Client: The target is an mRNA interferase from the Bacteroidota/Chlorobiota group.

Target sequence: MKSKTIEIKQGDICLVDFNPTLSDEIKKIRPAIIINGDFAIGLDLKIVAPITTWKNDFEKIWWLYKLVPNKQNGLNVKSAVNCYQIRCISIERIVRKLGNESKELEEIIATAQNCIEIV

Starting nanobody: QVQLQESGGGLVQPGGSLRLSCAASGLTPGYYVMSWYRQAPGKERELVATTLLSRPSTQYADSVKGRFTISRDNAKNTVSLQMNSLKPEDTAVYYCNLINIRGNLITEYWGQGTQVTVSS

This is the structural model for those sequences.
């Protein structure tokens, strides 16, 4: 019997089941990037930002961060990280790991932080 | 101690149907995702279908949507893949895959595979 264990880390892109949801919430099974710190806190929870397919209309929307697909991040199409719809999810919603986005991670987190900035 | 046992492969004519099963045993408490992958000769292994064991959530590769259906029998920890309208390009070894997700760890298990051959 062969088995392999890997660790889910900040910046990992995973396929996540967002159902069930309500109203304007992100739904379906979609990629999402893990944005919570890699703390050893013993909770079966992750903070994620969902990822959707890029549309040209998104260029003017500051909380939608553009990602270009590549082998490391595991995306297949030009994509948008929705930094406004960050969500705490149960690990039960994780379907599999797709890759890791380390290059753009700092900027993605900064964008998400701007969404909760005191104004 | 986690064991996966596939069954149901075989030879079938184009347009035919097969039903694959994967029985999981030795599971510890945790969150589990079961998937079918396939690998044709000279090709990389590809995802075919996925289901969560804890809830009815499924995903399919584009190449099999509308033809293949994944289903669960949680009482027996068994997942099936109903394959209809089979094509020669579906010929491959089909592997059962199980992922246990616990905390920040993903542990992945594979079955031995079952051959599906679609040939006239």
């Amino acid at each position: 019997m062969k088995s392999k264990t890997i660790e889910i880390k900040q910046g990992d892109i995973c396929l996540v089941d967002f159902n069930p949801t309500l109203s304007d919430e992100i739904k379906k099974i979609r990629p999402a990037i893990i944005i919570n710190g890699d703390f050893a806190i013993g909770l079966d929870l992750k903070i994620v930002a969902p990822i959707t397919t890029w549309k040209n209309d998104f260029e003017k929307i500051w909380w939608l961060y553009k990602l270009v697909p590549n082998k490391q991040n595991g995306l297949n199409v030009k994509s948008a990280v929705n930094c406004y719809q960050i969500r705490c999810i149960s690990i039960e919603r994780i379907v599999r790991k797709l890759g890791n986005e380390s290059k753009e991670l700092e900027e993605i987190i900064a964008t998400a932080q701007n969404c909760i900035e005191i104004v | 101690q986690v064991q996966l046992q596939e069954s149901g492969g075989g030879l079938v004519q184009p347009g035919g149907s097969l039903r694959l099963s994967c029985a999981a045993s030795g599971l510890t408490p945790g969150y589990y995702v079961m998937s079918w992958y396939r690998q044709a000769p000279g090709k990389e292994r590809e995802l075919v279908a996925t289901t969560l064991l804890s809830r009815p959530s499924t995903q399919y590769a584009d190449s099999v949507k509308g033809r293949f259906t994944i289903s669960r029998d949680n009482a027996k920890n068994t997942v099936s893949l109903q394959m209809n309208s089979l094509k020669p390009e579906d010929t491959a070894v089909y592997y059962c895959n199980l992922i246990n997700i616990r905390g920040n760890l993903i542990t992945e298990y594979w079955g031995q595979g079952t051959q599906v051959t679609v040939s006239s």

Consultant: None of these binders has been made or assayed, so every structure and binding effect is a prediction.

Client: Numbering sequentially along each chain, what should swapping the binder's Glu108 to Asp do to target engagement?

Consultant: Predicted engagement is weaker, so the starting design remains the running best. Glu108, in CDR3, forms a backbone-to-backbone hydrogen bond with the target's Lys4. Asp keeps the charge on a shorter side chain, but the mutant has no reliable modelled pose to show what changes.

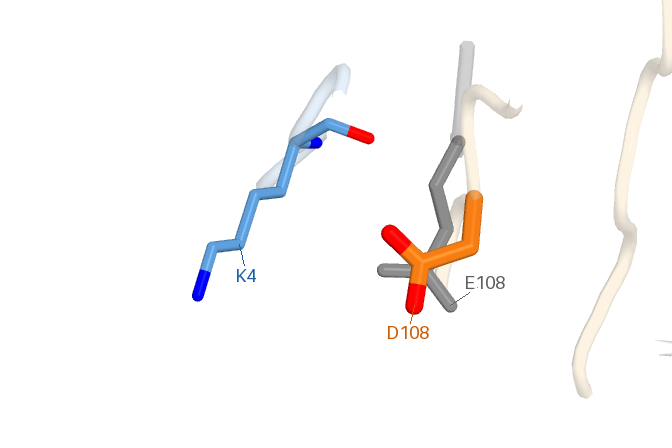
Glu108 to Asp beside the target's Lys4, with the old side chain gray, the new one orange and target residues blue. These views use one predicted model apiece and draw its polar contacts as dashes; the discussion ignores those that don't recur across predictions.

Client: In which direction do Gly103 to Arg and Glu108 to Asp together push binding?

Consultant: Downward, in the prediction. The backbone of Gly103, in CDR3, hydrogen-bonds to the target's Asp44, but this mutant cannot be placed with confidence. Asp108 was already unfavorable alone, so the result says little about Arg103.

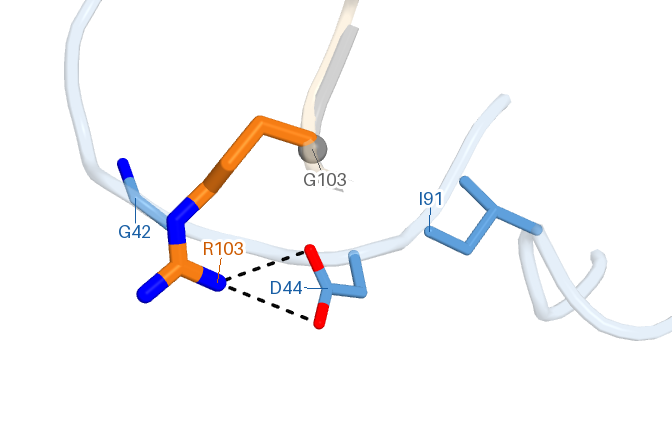
Gly103 to Arg with the target's Gly42, Asp44 and Ile91.

Client: Does Ile99 to Val compromise recognition of the target?

Consultant: Yes, predicted recognition suffers. Ile99, in CDR3, rests against the target's Arg96. Val is a carbon smaller and may fill that space less well, though its pose is too uncertain to confirm this.

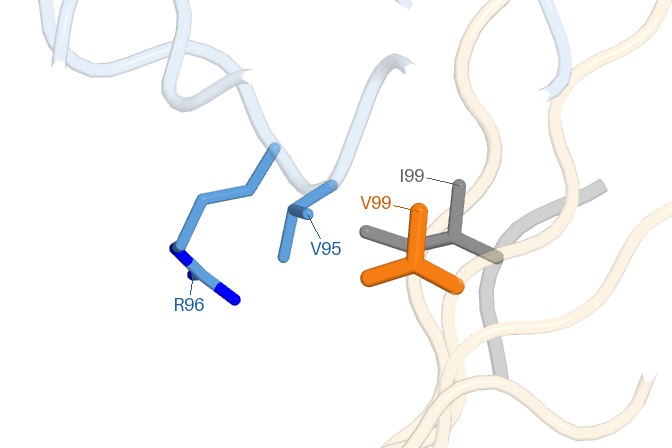
Ile99 to Val near the target's Val95 and Arg96.

Client: How does Ile106 to Gln affect the thermodynamic favorability of binding?

Consultant: Computed favorability rises greatly, and this mutant becomes the running best. Ile106, in CDR3, pairs its backbone with the target's Ile6 and lies against Ile6 and Ile8. Gln keeps all that, reaches the target's Arg96 and hydrogen-bonds to the backbone of Lys97. Its carbon stem apparently serves the greasy patch while its amide finds a polar partner.

Elsewhere, the binder's Tyr37 gains a hydrogen bond to Arg96 as Leu47 loses touch with it. The binder's Leu52 and Arg55 also settle against the target's Asp17 and Glu92, respectively.

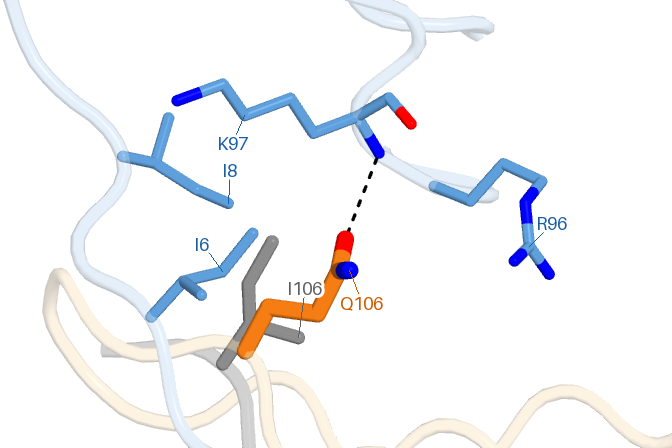
Ile106 to Gln among the target's Ile6, Ile8, Arg96 and Lys97.

Client: Does Ile99 to Tyr leave affinity intact?

Consultant: No, predicted affinity drops steeply from the running best. No dependable pose emerges, but an aromatic ring may be too bulky for the space Ile fills beside the target's Arg96.

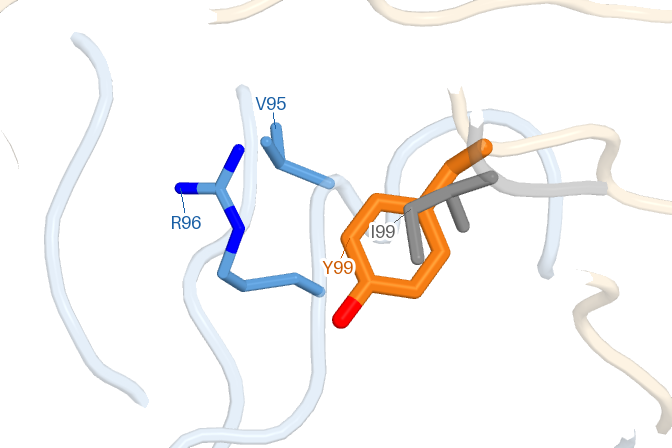
Ile99 to Tyr near the target's Val95 and Arg96.

Client: After Glu108 to Asn, does binding go down?

Consultant: Yes, predicted binding goes far down. In the running best, Glu108 forms a salt bridge with the target's Arg96 besides its backbone bond to Lys4. Asn is shorter and neutral, and its pose is unresolved. Since Asp also fared worse earlier, reach may matter as well as charge.

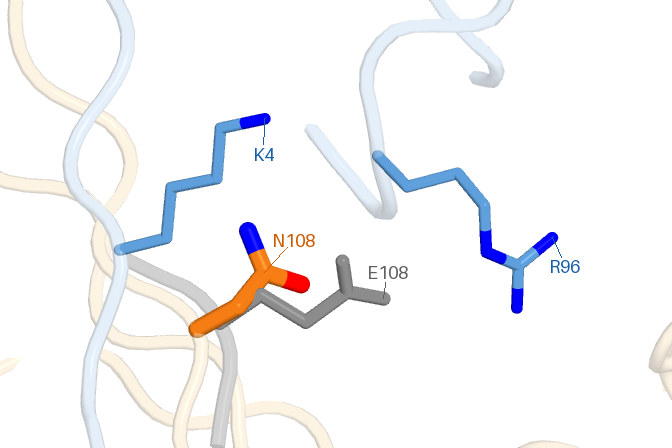
Glu108 to Asn with the target's Lys4 and Arg96.

Client: What consequence do you expect from Leu52 to His for engagement?

Consultant: Probably little change, and the running best keeps Leu. In CDR2, Leu52 touches the target's Asp17, whereas His leans on Arg93 instead. One contact seems to compensate for the other.

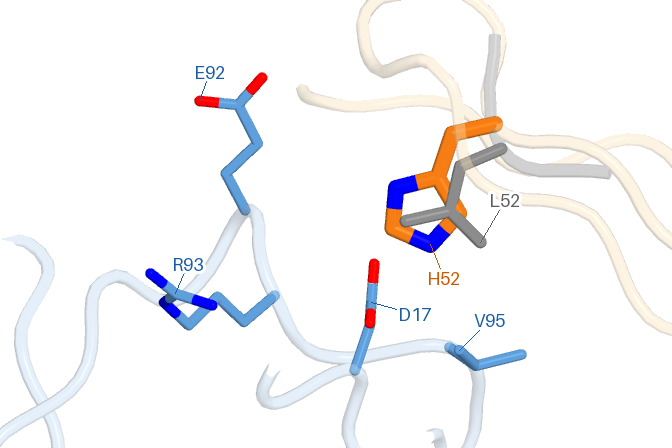
Leu52 to His among the target's Asp17, Glu92, Arg93 and Val95.

Client: Which way do Gln59 to Met and Gly103 to Arg move binding?

Consultant: Upward, by prediction, and both carry forward in the new running best. At position 59, in CDR2, Gln and Met each contact the target's Ile29, and nonpolar Met plausibly suits that neighbor better. Gly103 by now only grazes the target's Asp44 and Ile91, and Arg does likewise while also brushing Ile41. The binder's Arg55 gains contact with the target's Arg93. Neither swap appears alone, so the credit cannot be assigned.

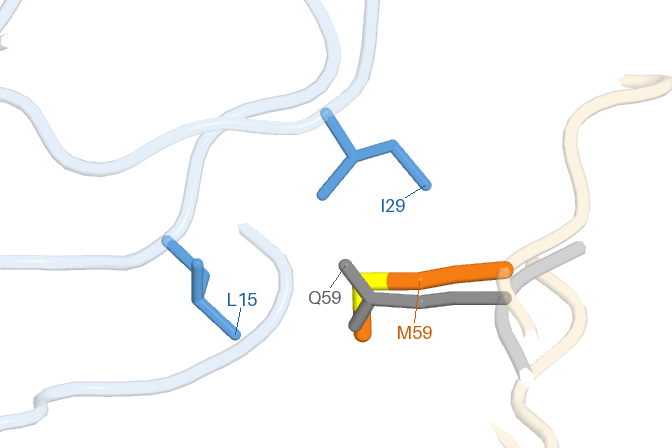
Gln59 to Met beside the target's Leu15 and Ile29.

Client: Is recognition compromised by Ser57 to Asn with Arg102 to Ile?

Consultant: Yes, severely, according to the prediction. Asn57, in CDR2, keeps the hydrogen bond Ser makes to the target's Asp17 and presses closer against it. Position 102, in CDR3, hardly reaches the target's Ile91 as either Arg or Ile. The binder's Ser54 loses packing against the target's Glu92, but Arg55 gains a hydrogen bond to that residue's backbone, and Ile101 meets the target's Ile8. These contacts do not explain so large a drop.

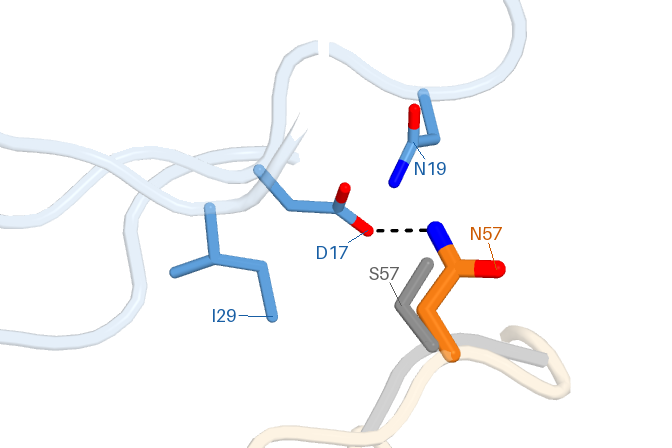
Ser57 to Asn with the target's Asp17, Asn19 and Ile29.

Client: What happens to the favorability of binding with Gln106 to Leu?

Consultant: It is computed to fall sharply. Leu retains the backbone pairing with the target's Ile6 and the packing against Ile6, Ile8 and Arg96, but loses the hydrogen bond to the Lys97 backbone. Farther away, the binder's Ser54 and Arg55 stop packing against the target's Glu92, and Tyr109 leaves the target's Met1. With both Ile and Leu well behind Gln, the amide looks like the valuable feature.

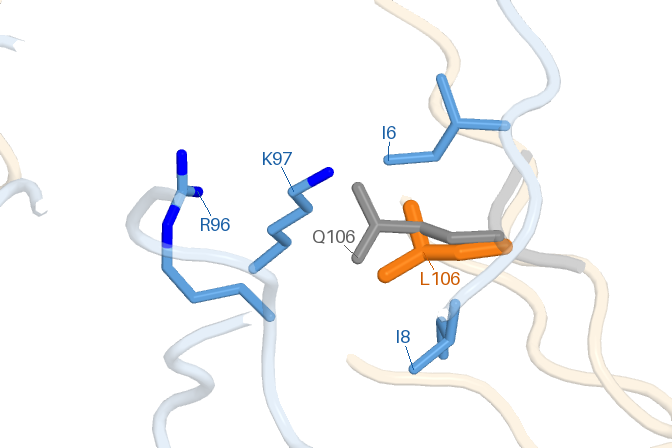
Gln106 to Leu among the target's Ile6, Ile8, Arg96 and Lys97.

Client: Does affinity stay intact with Tyr31 to Ala and Tyr109 to Lys?

Consultant: No, expected affinity is much lower. Tyr31, in CDR1, covers the target's Ile91 and Glu92, while Ala reaches only Glu92. Tyr109, in CDR3, lies against the target's Met1 and Ser3, while Lys keeps only Ser3. The binder's Ser54 and Arg55 also lose their hold on Glu92. Each swap gives up a hydrophobic partner, so either could be responsible.

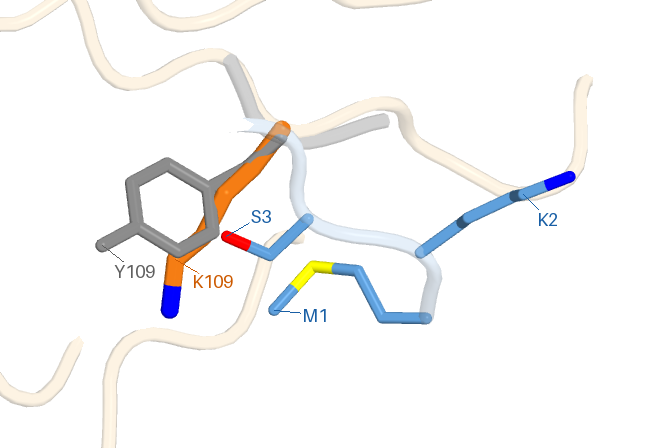
Tyr109 to Lys beside the target's Met1, Lys2 and Ser3.

Client: And after Ile99 to Trp, does binding decline?

Consultant: Yes, the predicted decline is large. As with Tyr, there is no trustworthy pose to compare with Ile against the target's Arg96. This fits a space too confined for aromatic rings, though no clash is demonstrated.

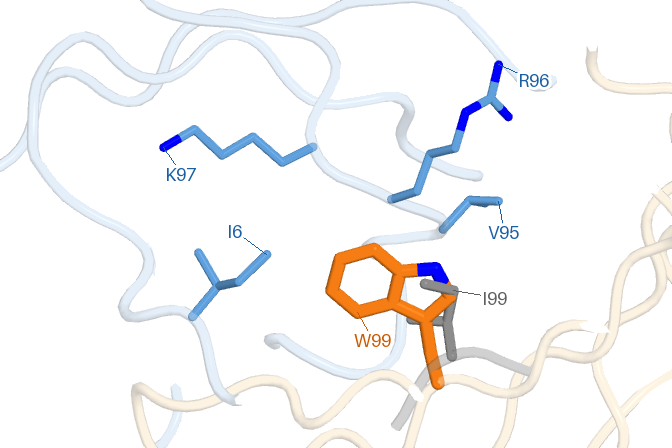
Ile99 to Trp with the target's Ile6, Val95, Arg96 and Lys97.

Client: What do you predict for engagement with Ile99 to Leu?

Consultant: Probably weaker engagement. Leu still meets the target's Arg96, but the binder's Leu4, Leu105 and Gln106 lose contact with the target's Met1, Glu7 and Arg96, respectively. Leu matches Ile in size and branches differently, while Val branches alike and is smaller. I infer that both size and shape help seat CDR3.

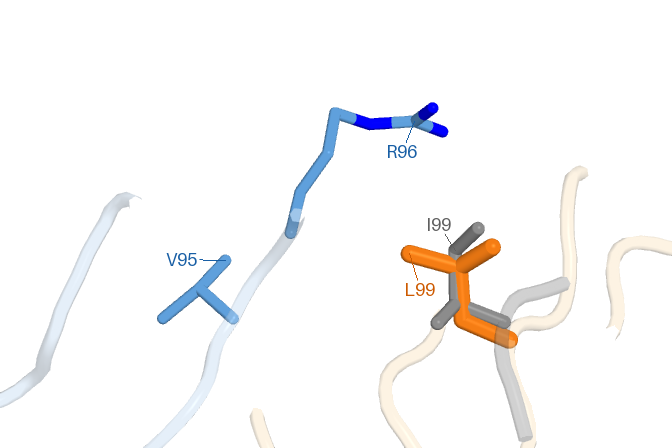
Ile99 to Leu near the target's Val95 and Arg96.

Client: In which direction do Ser57 to Arg and Tyr109 to Arg take binding?

Consultant: Steeply downward, as modelled. Arg57 replaces the hydrogen bond to the target's Asp17 with a salt bridge and lies against Asp17 and Ile29. Arg109 keeps the target's Ser3 but loses Met1, as Lys did. The binder's Leu4, Ser54 and Arg55 also lose packing against the target's Met1, Glu92 and Arg93, respectively. The new salt bridge evidently cannot rescue the pair, though which swap costs more is unknown.

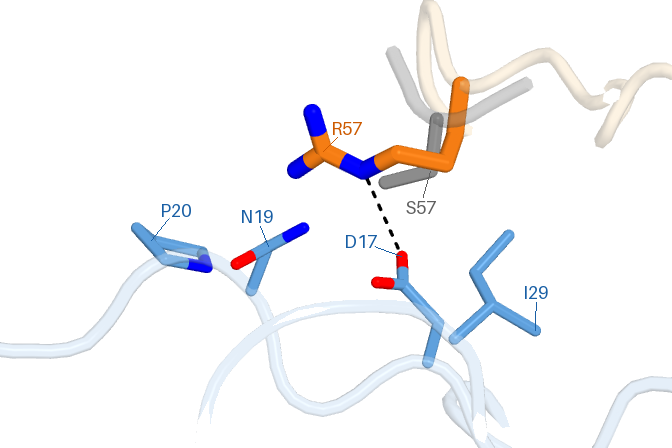
Ser57 to Arg with the target's Asp17, Asn19, Pro20 and Ile29.

Client: Do Arg55 to Tyr and Thr107 to Asn compromise recognition?

Consultant: Yes, predicted recognition is far poorer. Arg55, in CDR2, forms a salt bridge with the target's Asp17, hydrogen-bonds to the Asn19 backbone and rests on Glu92 and Arg93, despite sharing the latter's charge. Tyr merely skims Asp17 and Asn19.

In CDR3, Asn107 keeps the hydrogen bond Thr makes to the target's Thr5 and adds packing there. The binder's Ile101 gains contact with the target's Ile8, and Trp110 pairs backbones with the target's Lys2. Losing Arg55 is the likelier cause, but it is not isolated.

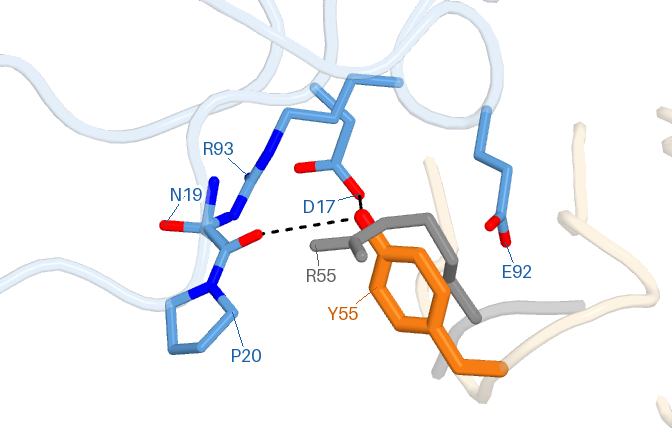
Arg55 to Tyr among the target's Asp17, Asn19, Pro20, Glu92 and Arg93.

Client: How is the favorability of binding affected by Arg55 to Leu with Asn97 to Gly?

Consultant: It drops a long way in the prediction. Leu55 cannot supply the salt bridge or hydrogen bond and only brushes the target's Glu92, against which the binder's Ser54 also stops packing. The binder's Asn97, in CDR3, has a marginal contact with the target's Arg96 that Gly does not sustain. This again points to Arg55, although Gly could also loosen the base of the loop.

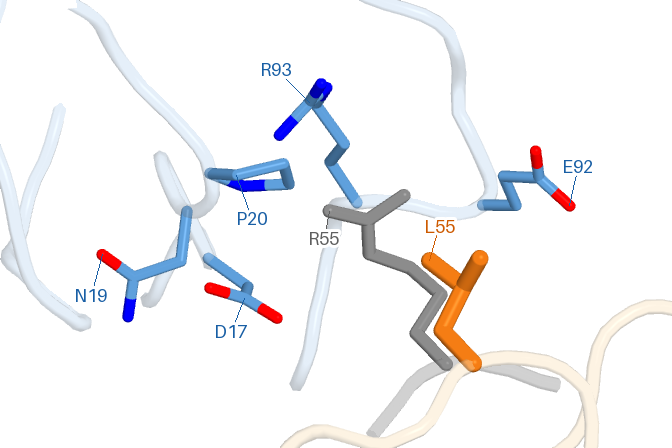
Arg55 to Leu among the target's Asp17, Asn19, Pro20, Glu92 and Arg93.

Client: Does Tyr31 to Phe preserve affinity?

Consultant: No, computed affinity falls heavily. Phe lacks only the hydroxyl, yet it loses the target's Ile91 and keeps just Glu92. The binder's Ser54 and Arg55 lose their hold on Glu92, as in the Ala31 mutant. The hydroxyl may help position this region, although it has no evident hydrogen bond to the target.

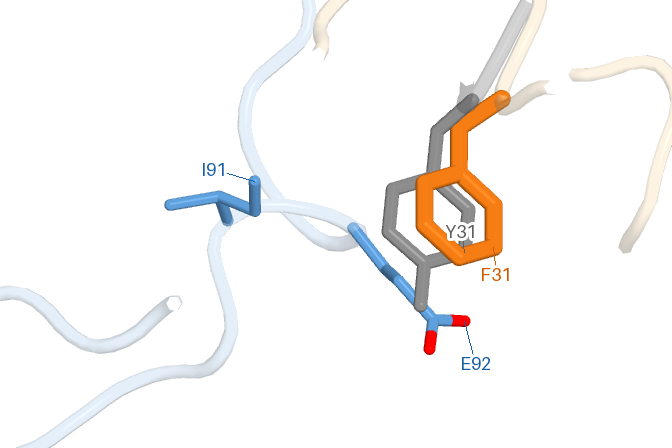
Tyr31 to Phe beside the target's Ile91 and Glu92.

Client: Which design is best overall?

Consultant: The one carrying Ile106 to Gln, Gln59 to Met and Gly103 to Arg. It is predicted to bind far better than the start, with a confidently modelled interface.

Final sequence: QVQLQESGGGLVQPGGSLRLSCAASGLTPGYYVMSWYRQAPGKERELVATTLLSRPSTMYADSVKGRFTISRDNAKNTVSLQMNSLKPEDTAVYYCNLINIRRNLQTEYWGQGTQVTVSS

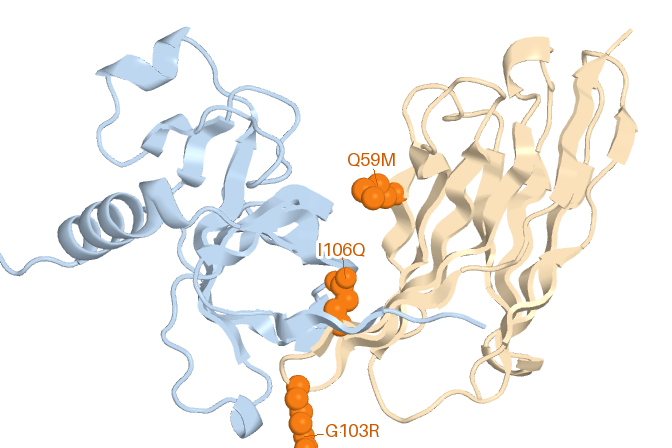
The final complex, with the target pale blue, the binder pale orange and side chains that differ from the start as orange spheres.

Client: What does this target want from a binder?

Consultant: The predictions favor a CDR3 that pairs its backbone with the target's Lys4, Ile6 and Ile8. On the binder, position 106 wants an amide that reaches the target's Lys97 backbone. Around the target's Arg96, they favor a long acidic side chain at 108, the size and branching of Ile at 99, and a hydrogen bond from framework Tyr37. The binder's Tyr31 suits the target's Ile91 and Glu92.

From mutants with paired swaps, they more tentatively favor Arg55 and a small Ser57 facing the target's Asp17, Tyr109 over its Met1, and Met59 together with Arg103. Position 52 accepts Leu or His.

They argue against purely hydrophobic residues at 106, shorter ones at 108, aromatics at 99 and removal of the Tyr31 hydroxyl. Even swaps as conservative as Ile99 to Val or Leu carry a predicted cost.